# Reading a nanobody interface with a DUF6953 family protein

Target, a bacterial DUF6953 family protein: MTQTNQSVAQWLYNEIMEKGYVYQGSAVYEISKKFGDTFVYTNKNGNLAISEKVLGEFKKLKNNISEGSIEWDRSERAWRYKQ

Starting nanobody, numbered sequentially along its chain: EVQLVESGGGLVQPGGSLRLSCAASGFTFKDNGFIGWVRRAPGKGEELVAYISIVFGITDYADSVKGRFTISADISKNTAYLQMNSLRVEDTAVYYCAKLKSWLLSDSYHWGQGTLVTVSS

A model of the two together, with the target as the first chain:
Amino acid sequence: MTQTNQSVAQWLYNEIMEKGYVYQGSAVYEISKKFGDTFVYTNKNGNLAISEKVLGEFKKLKNNISEGSIEWDRSERAWRYKQ
Amino acid sequence: EVQLVESGGGLVQPGGSLRLSCAASGFTFKDNGFIGWVRRAPGKGEELVAYISIVFGITDYADSVKGRFTISADISKNTAYLQMNSLRVEDTAVYYCAKLKSWLLSDSYHWGQGTLVTVSS
């Protein structure tokens, strides 16, 4: 089965919805390990990051939530699902 | 609580058709519609045969069923379907509906009880 930016974004969304709190660093590592390096890149600070295409598809899922929201915790660099 | 209930299995001759249903509760397809069908044949491991991402409108199939099986969903009924055409003896298995995190079988979770499909003369 083919891996796409949409399917990787779907995984990220489902991880956050199930766990309630997901560190970006943990997610980026899991994405690289499970799906390969085409969905991550090294940013200008030298840190591994999720590709902007994956994050763009993830934003569509985040914005479609009927109940609650997914919010960015800037200090911890993590996503949180709030009911 | 999340529940998935499969139905529609039975005995059918080779070349025949069946439609499986998967009624979901405890979540909505609108918010969490990433659903797959997994089968377990006697003496074989588990195989993800089809999935649907409802928000993106994406489906995909294992090569073993491509062109013969069609996954679909009715959001208003919170129900997914697997239309199985041109059935073969090797399609004999217990079919499970599963809520997915990814198309990797190791990321499937919240399986139903399964429905038996027997393809035999």

Every structure and binding effect here is a computed prediction, not a measurement.

## Trial 1: Tyr51Lys

The binder's Tyr51, in CDR2, rests against target Met1. Is the nanobody predicted to bind better with Tyr51Lys?

Prediction: No, worse. The variant has no reliable pose, so we can only infer that a flexible, charged lysine is a poor substitute for a ring beside methionine. The starting design remains the current lead.

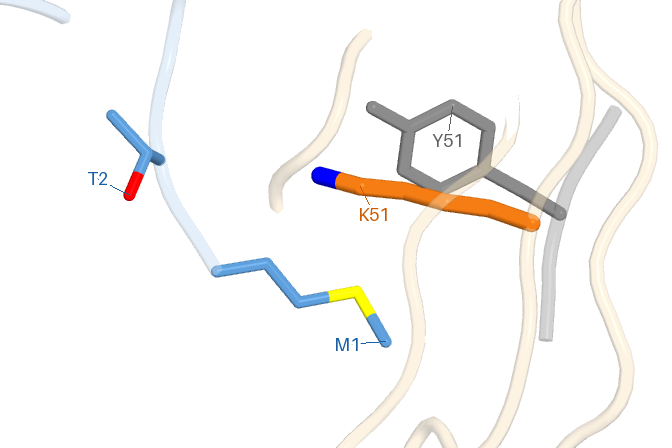
Tyr51Lys beside target Met1 and Thr2, with the old side chain gray, the new one orange and target residues blue. Throughout, dashed lines are the polar contacts of just the one model drawn; the text goes by what most predictions agree on, which may be fewer bonds.

## Trial 2: Phe56Tyr

Phe56 in CDR2 lies against target Gln6, Glu57 and Leu61. How would you characterise the effect of Phe56Tyr?

Prediction: Unfavourable, binding suffers. The modelled placement is uncertain, but the added hydroxyl may be hard to accommodate near the target's nonpolar Leu61.

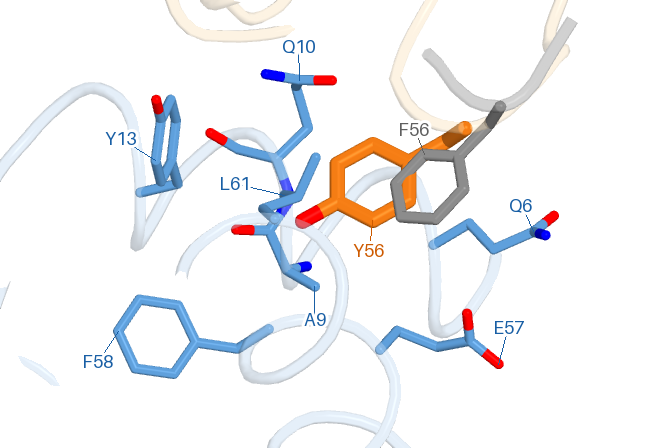
Phe56Tyr laid onto the earlier pose, with target Gln6, Glu57 and Leu61.

## Trial 3: Phe56Ser

Could Phe56Ser, which removes that same ring from target Gln6, Glu57 and Leu61, boost predicted binding?

Prediction: No, it likely reduces binding. Again no dependable pose emerges. Serine is presumably too small and polar to cover this patch.

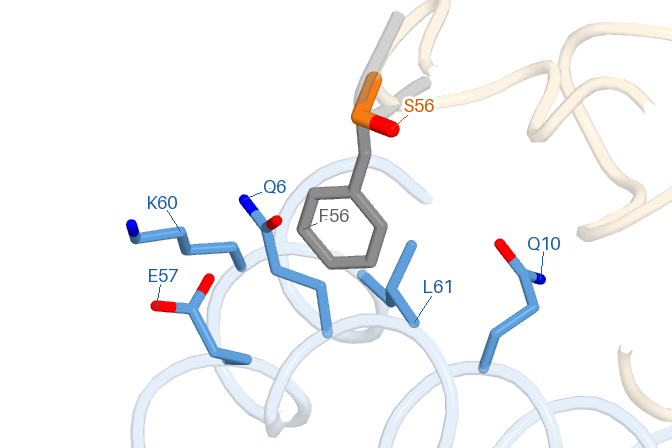
Phe56Ser laid onto the earlier pose, with target Gln6, Glu57, Lys60 and Leu61.

## Trial 4: Ile58Thr

Ile58 in CDR2 contacts target Gln6. Is the nanobody expected to bind better with Ile58Thr?

Prediction: Yes, better. Thr58 only grazes Gln6, but a smaller, polar group may suit that amide neighbour. Elsewhere, binder Lys101 gains contacts with target Trp11 and Asn14, and binder Trp103 hydrogen-bonds to target Gln3, while binder Lys30 loses its bond to target Ser66. This variant becomes the current lead.

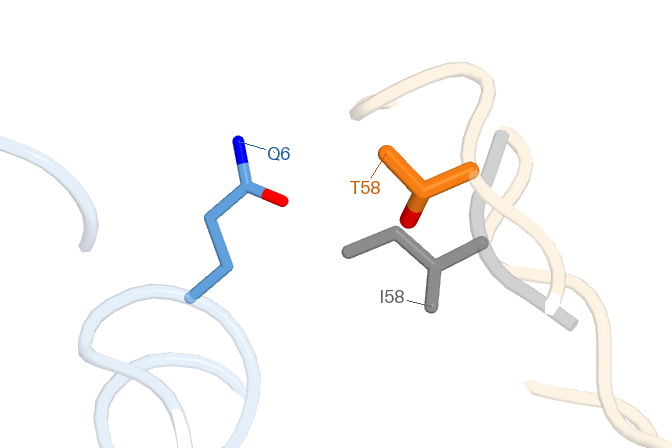
Ile58Thr beside target Gln6.

## Trial 5: Phe34Trp

Phe34 in CDR1 presses against target Gln10. What is the effect of Phe34Trp?

Prediction: Strongly unfavourable, binding suffers greatly. With no trustworthy pose to inspect, one plausible reading is that the larger ring does not fit against Gln10.

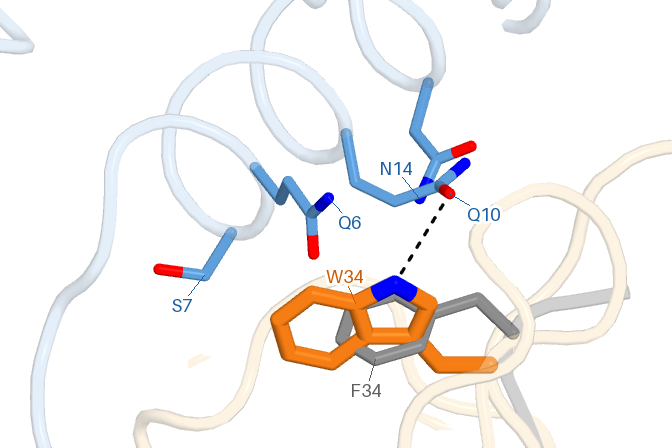
Phe34Trp with target Gln6, Ser7, Gln10 and Asn14.

## Trial 6: Asp31Met

Asp31 in CDR1 hydrogen-bonds to target Ser66 and, through its own backbone, to target Tyr13. Could Asp31Met raise predicted affinity?

Prediction: No, it likely lowers it. Met31 keeps the backbone bond and lies along target Ile65, Ser66 and Glu67, while binder Trp103 loses its bond to target Gln3. The added packing apparently does not repay the lost hydrogen bonds.

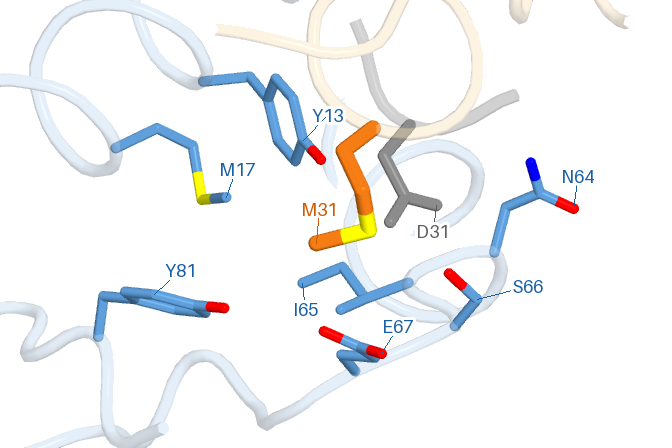
Asp31Met with target Tyr13, Ile65, Ser66 and Glu67.

## Trial 7: Ser53Leu

Ser53 in CDR2 hydrogen-bonds to target Gln10. Does modelled binding improve with Ser53Leu?

Prediction: Yes, it is far better. Leu53 trades that bond for packing against target Gln6, Ser7 and Gln10, and binder Thr58 now hydrogen-bonds to Gln6. The longer side chain probably fills space along the helix that serine left empty. The replacement joins the current lead.

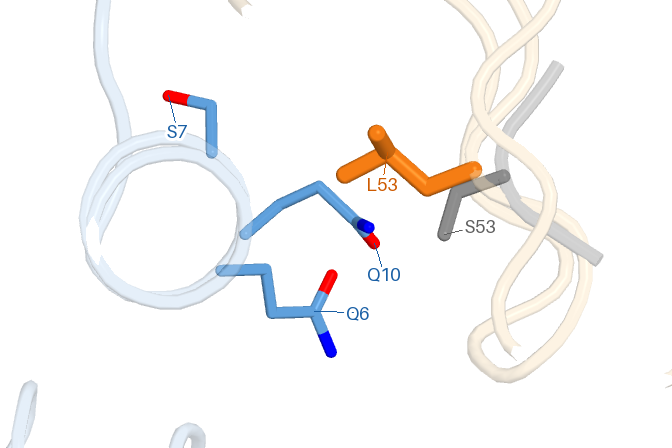
Ser53Leu with target Gln6, Ser7 and Gln10.

## Trial 8: Phe34Ile

Return to binder Phe34, whose ring meets target Gln10. How would you characterise Phe34Ile?

Prediction: Unfavourable, binding weakens. Ile34 still reaches Gln10, but binder Val55 loses contact with target Asn64, and binder Leu100 loses its backbone bond to target Asn14. A branched side chain may support the surrounding loops less well than the flat phenyl ring.

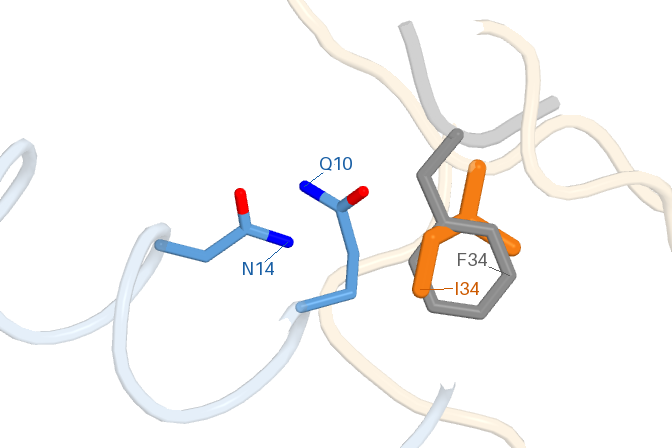
Phe34Ile with target Gln10 and Asn14.

## Trial 9: Tyr51Ser

Binder Tyr51 still leans on target Met1. Could Tyr51Ser strengthen predicted binding?

Prediction: No, it likely reduces binding sharply. Ser51 hardly reaches Met1, and binder Asn32 loses contacts with target Gln10 and Tyr13. The methionine seems to need the broad surface that tyrosine offers.

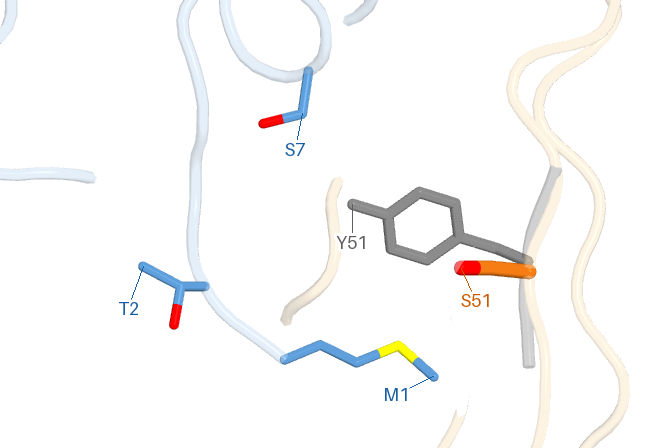
Tyr51Ser with target Met1, Thr2 and Ser7.

## Trial 10: Trp103Leu

In the current lead, Trp103 of CDR3 sits against target Gln3. Is binding expected to be better with Trp103Leu?

Prediction: Yes, better. Leu103 keeps the Gln3 contact and picks up target Ser7, which binder Leu53 gives up. The smaller side chain may fit more easily near the start of the helix, though the contacts alone say little about why. This variant is now the current lead.

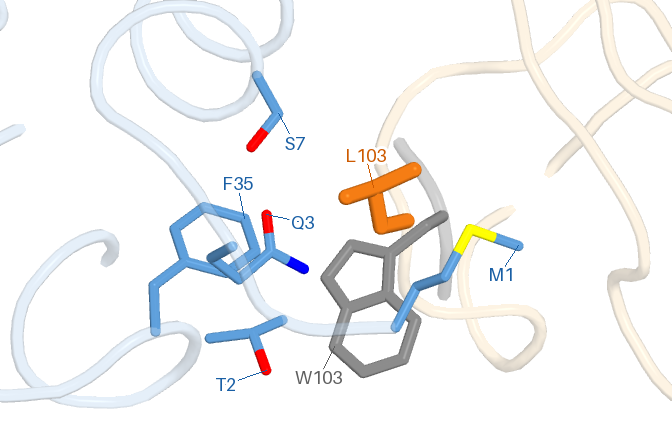
Trp103Leu with target Met1, Gln3, Ser7 and Phe35.

## Trial 11: Ser102Leu

Ser102 in CDR3 nestles against target Trp11 and Phe35. What effect does Ser102Leu have?

Prediction: Strongly unfavourable, binding falls a long way. Leu102 touches the same rings, but binder Lys101 loses packing with target Glu15, and binder Leu104 with target Lys34 and Phe35. Although leucine suits aromatic neighbours chemically, its bulk probably displaces the loop.

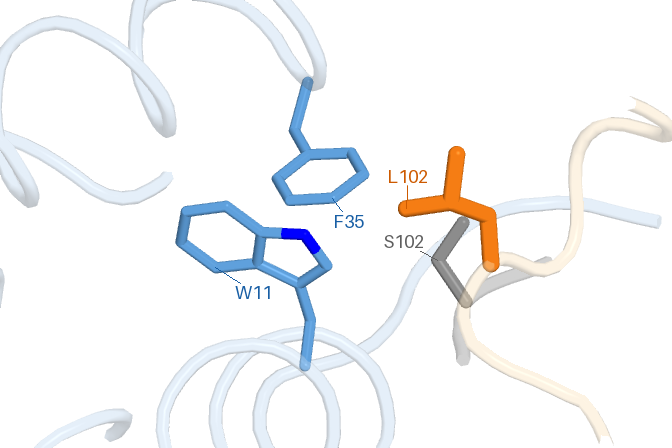
Ser102Leu with target Trp11 and Phe35.

## Trial 12: Leu53Gln

Binder Leu53 now covers target Gln6 and Gln10. Could Leu53Gln boost computed affinity?

Prediction: No, it likely stays level. Gln53 still lies against Gln6 and hydrogen-bonds to its backbone and to Gln10. Binder Lys30 regains its bond to target Ser66, while binder Asn32 lets go of target Gln10 and Tyr13. Reach seems to matter more than hydrophobicity at position 53. The current lead keeps leucine.

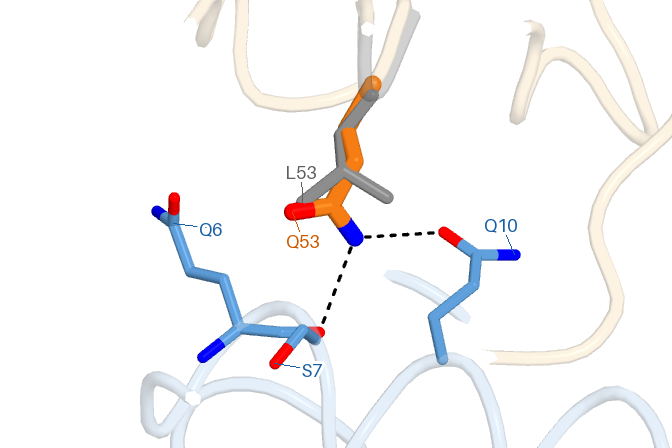
Leu53Gln with target Gln6, Ser7 and Gln10.

## Trial 13: Asn32Asp

Asn32 in CDR1 hydrogen-bonds with target Gln10, Tyr13, Leu61 and Asn64, and also rests against Tyr13 and Leu61. Is the nanobody predicted to bind better with Asn32Asp?

Prediction: No, far worse. Asp32 leaves that network and merely brushes target Asn14. Binder Ser102 loses target Trp11, although binder Asp31 and Leu53 gain contacts with target Tyr13 and Ser7, respectively. Aspartate's side chain cannot donate hydrogen bonds, and it probably brings a charge with no compensating partner.

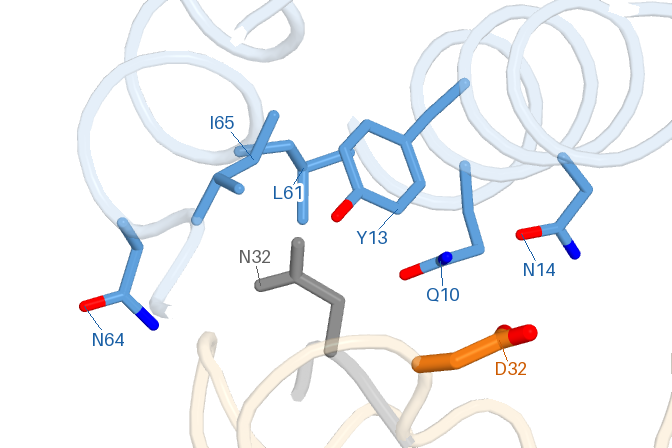
Asn32Asp with target Gln10, Tyr13, Asn14, Leu61 and Asn64.

## Trial 14: Asn32Tyr

Take the same asparagine, bonded to target Gln10, Tyr13, Leu61 and Asn64. How would you characterise Asn32Tyr?

Prediction: Neutral, binding is essentially unaltered. Tyr32 instead settles against target Asn14 and Glu18, hydrogen-bonding to the latter. This may offset the missing network and the contacts lost by binder Lys30, Lys101 and Ser102. Asn32 stays in the current lead.

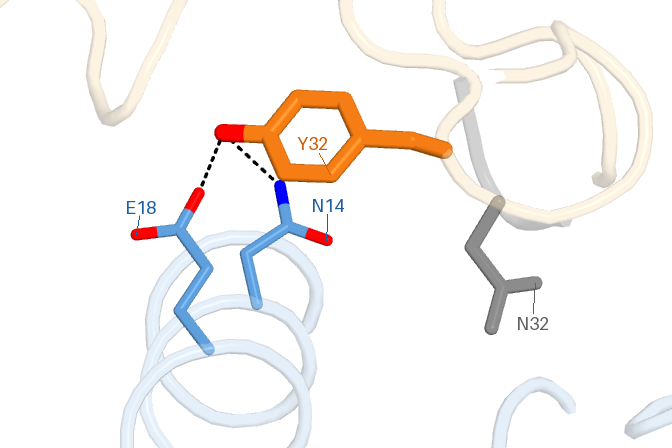
Asn32Tyr with target Asn14 and Glu18, the old binder laid onto the new pose.

## Trial 15: Phe56Thr

Binder Phe56 now spans target Gln6, Glu57, Lys60 and Leu61. Could Phe56Thr improve predicted binding?

Prediction: No, it likely reduces binding greatly. Thr56 makes no lasting contact with the target, and binder Thr58 loses its bond to Gln6. Threonine appears too short to bridge these helical residues.

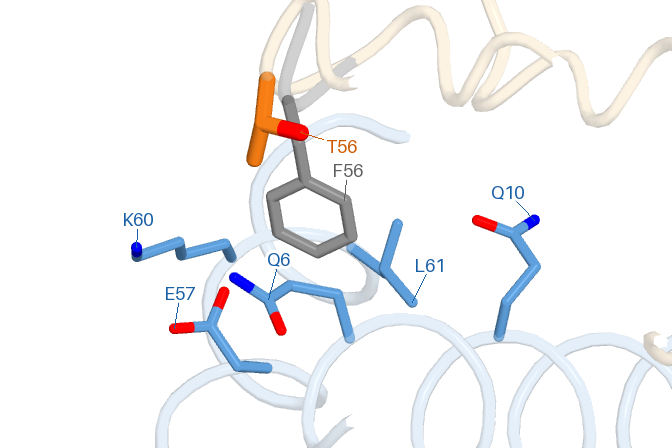
Phe56Thr with target Gln6, Glu57, Lys60 and Leu61.

## Trial 16: Lys101Leu

Lys101 in CDR3 forms salt bridges with target Glu15 and Glu18, lies on target Trp11, and bonds through its backbone to target Asn14. Is modelled binding better with Lys101Leu?

Prediction: No, about the same. Leu101 only skims Trp11. Binder Leu53 regains target Ser7, while binder Asn32 loses target Gln10 and Tyr13. The contacts do not explain the tie, though exposed salt bridges often contribute little because water competes for the charges. The current lead keeps lysine.

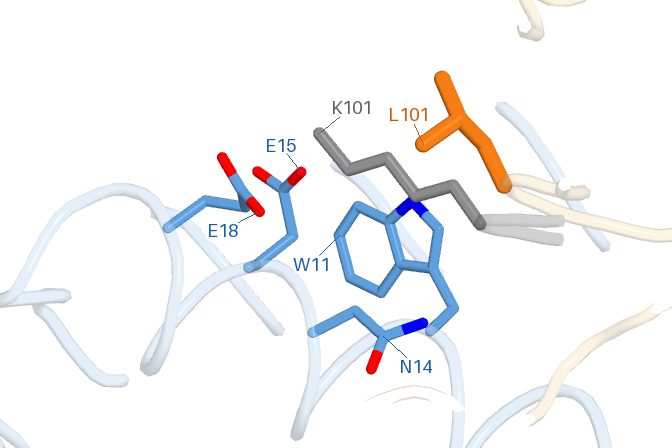
Lys101Leu with target Trp11, Asn14, Glu15 and Glu18.

## Trial 17: Phe56Ile

What is the effect of Phe56Ile, which puts an aliphatic side chain where the binder's ring meets target Gln6, Glu57, Lys60 and Leu61?

Prediction: Unfavourable, binding suffers. Ile56 holds Gln6 and Leu61 but misses Glu57 and Lys60, and the hydrogen bonds of CDR1 rearrange. Hydrophobicity alone seems insufficient without the ring's size and shape.

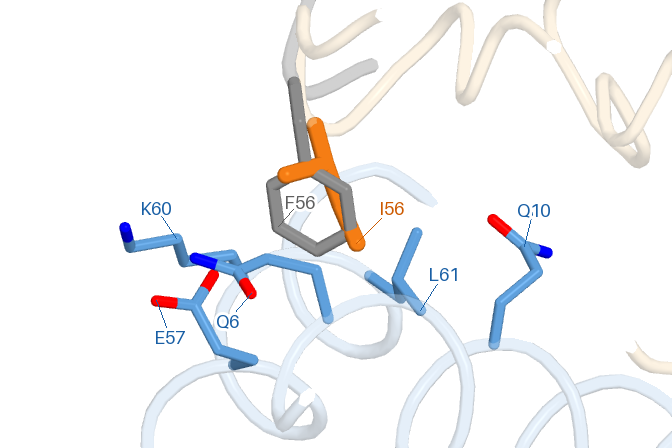
Phe56Ile with target Gln6, Glu57, Lys60 and Leu61.

## Trial 18: Lys30Arg

The backbone of Lys30 in CDR1 hydrogen-bonds to target Asn64. Could Lys30Arg boost expected binding?

Prediction: No, binding likely stays level. Arg30 instead rests on target Ser66, and binder Asn32 loses contacts with target Gln10 and Tyr13. Either long, positive side chain seems acceptable here, and the current lead is unchanged.

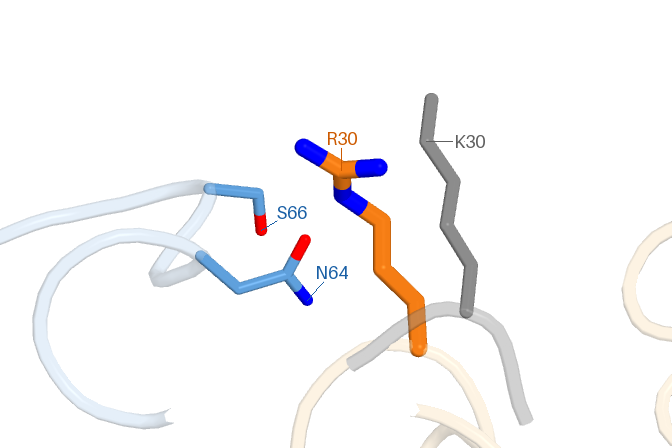
Lys30Arg with target Asn64 and Ser66.

## What does this target want from a binder?

The best design in the series carries Ser53Leu+Ile58Thr+Trp103Leu. It is predicted to bind far better than the starting design, and its interface is modelled with confidence.

Its sequence: EVQLVESGGGLVQPGGSLRLSCAASGFTFKDNGFIGWVRRAPGKGEELVAYILIVFGTTDYADSVKGRFTISADISKNTAYLQMNSLRVEDTAVYYCAKLKSLLLSDSYHWGQGTLVTVSS

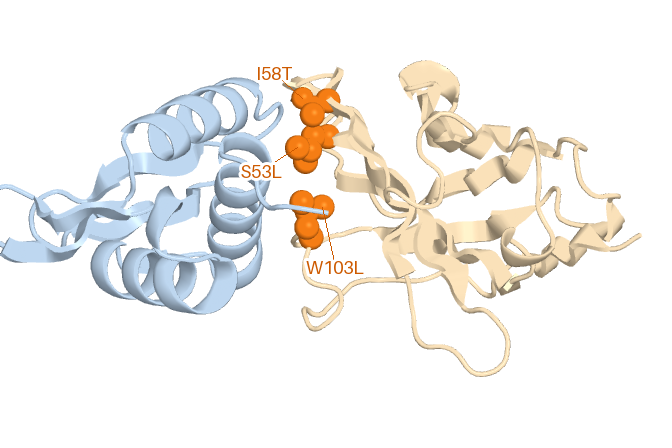
The whole final complex, target pale blue and binder pale orange, with the side chains of Ser53Leu+Ile58Thr+Trp103Leu as orange spheres.

The predictions favor an interface carried by well-fitted binder rings: Phe34 on target Gln10, Tyr51 on target Met1, and Phe56 across target Gln6, Glu57, Lys60 and Leu61. Binder position 53 does best with enough length to lie against target Gln6, from either leucine or glutamine. Threonine is preferred to isoleucine at binder position 58, and leucine to tryptophan at 103, beside target Gln3 and Ser7.

They also favor hydrogen-bonding side chains in CDR1, with aspartate at 31 and asparagine or tyrosine at 32, and a small Ser102 in CDR3 against target Trp11 and Phe35. Binder positions 30 and 101 tolerate the replacements tried. On these predictions, avoid shrinking or enlarging the binder's key aromatic side chains, and avoid methionine at 31, negative charge at 32 and added bulk at 102.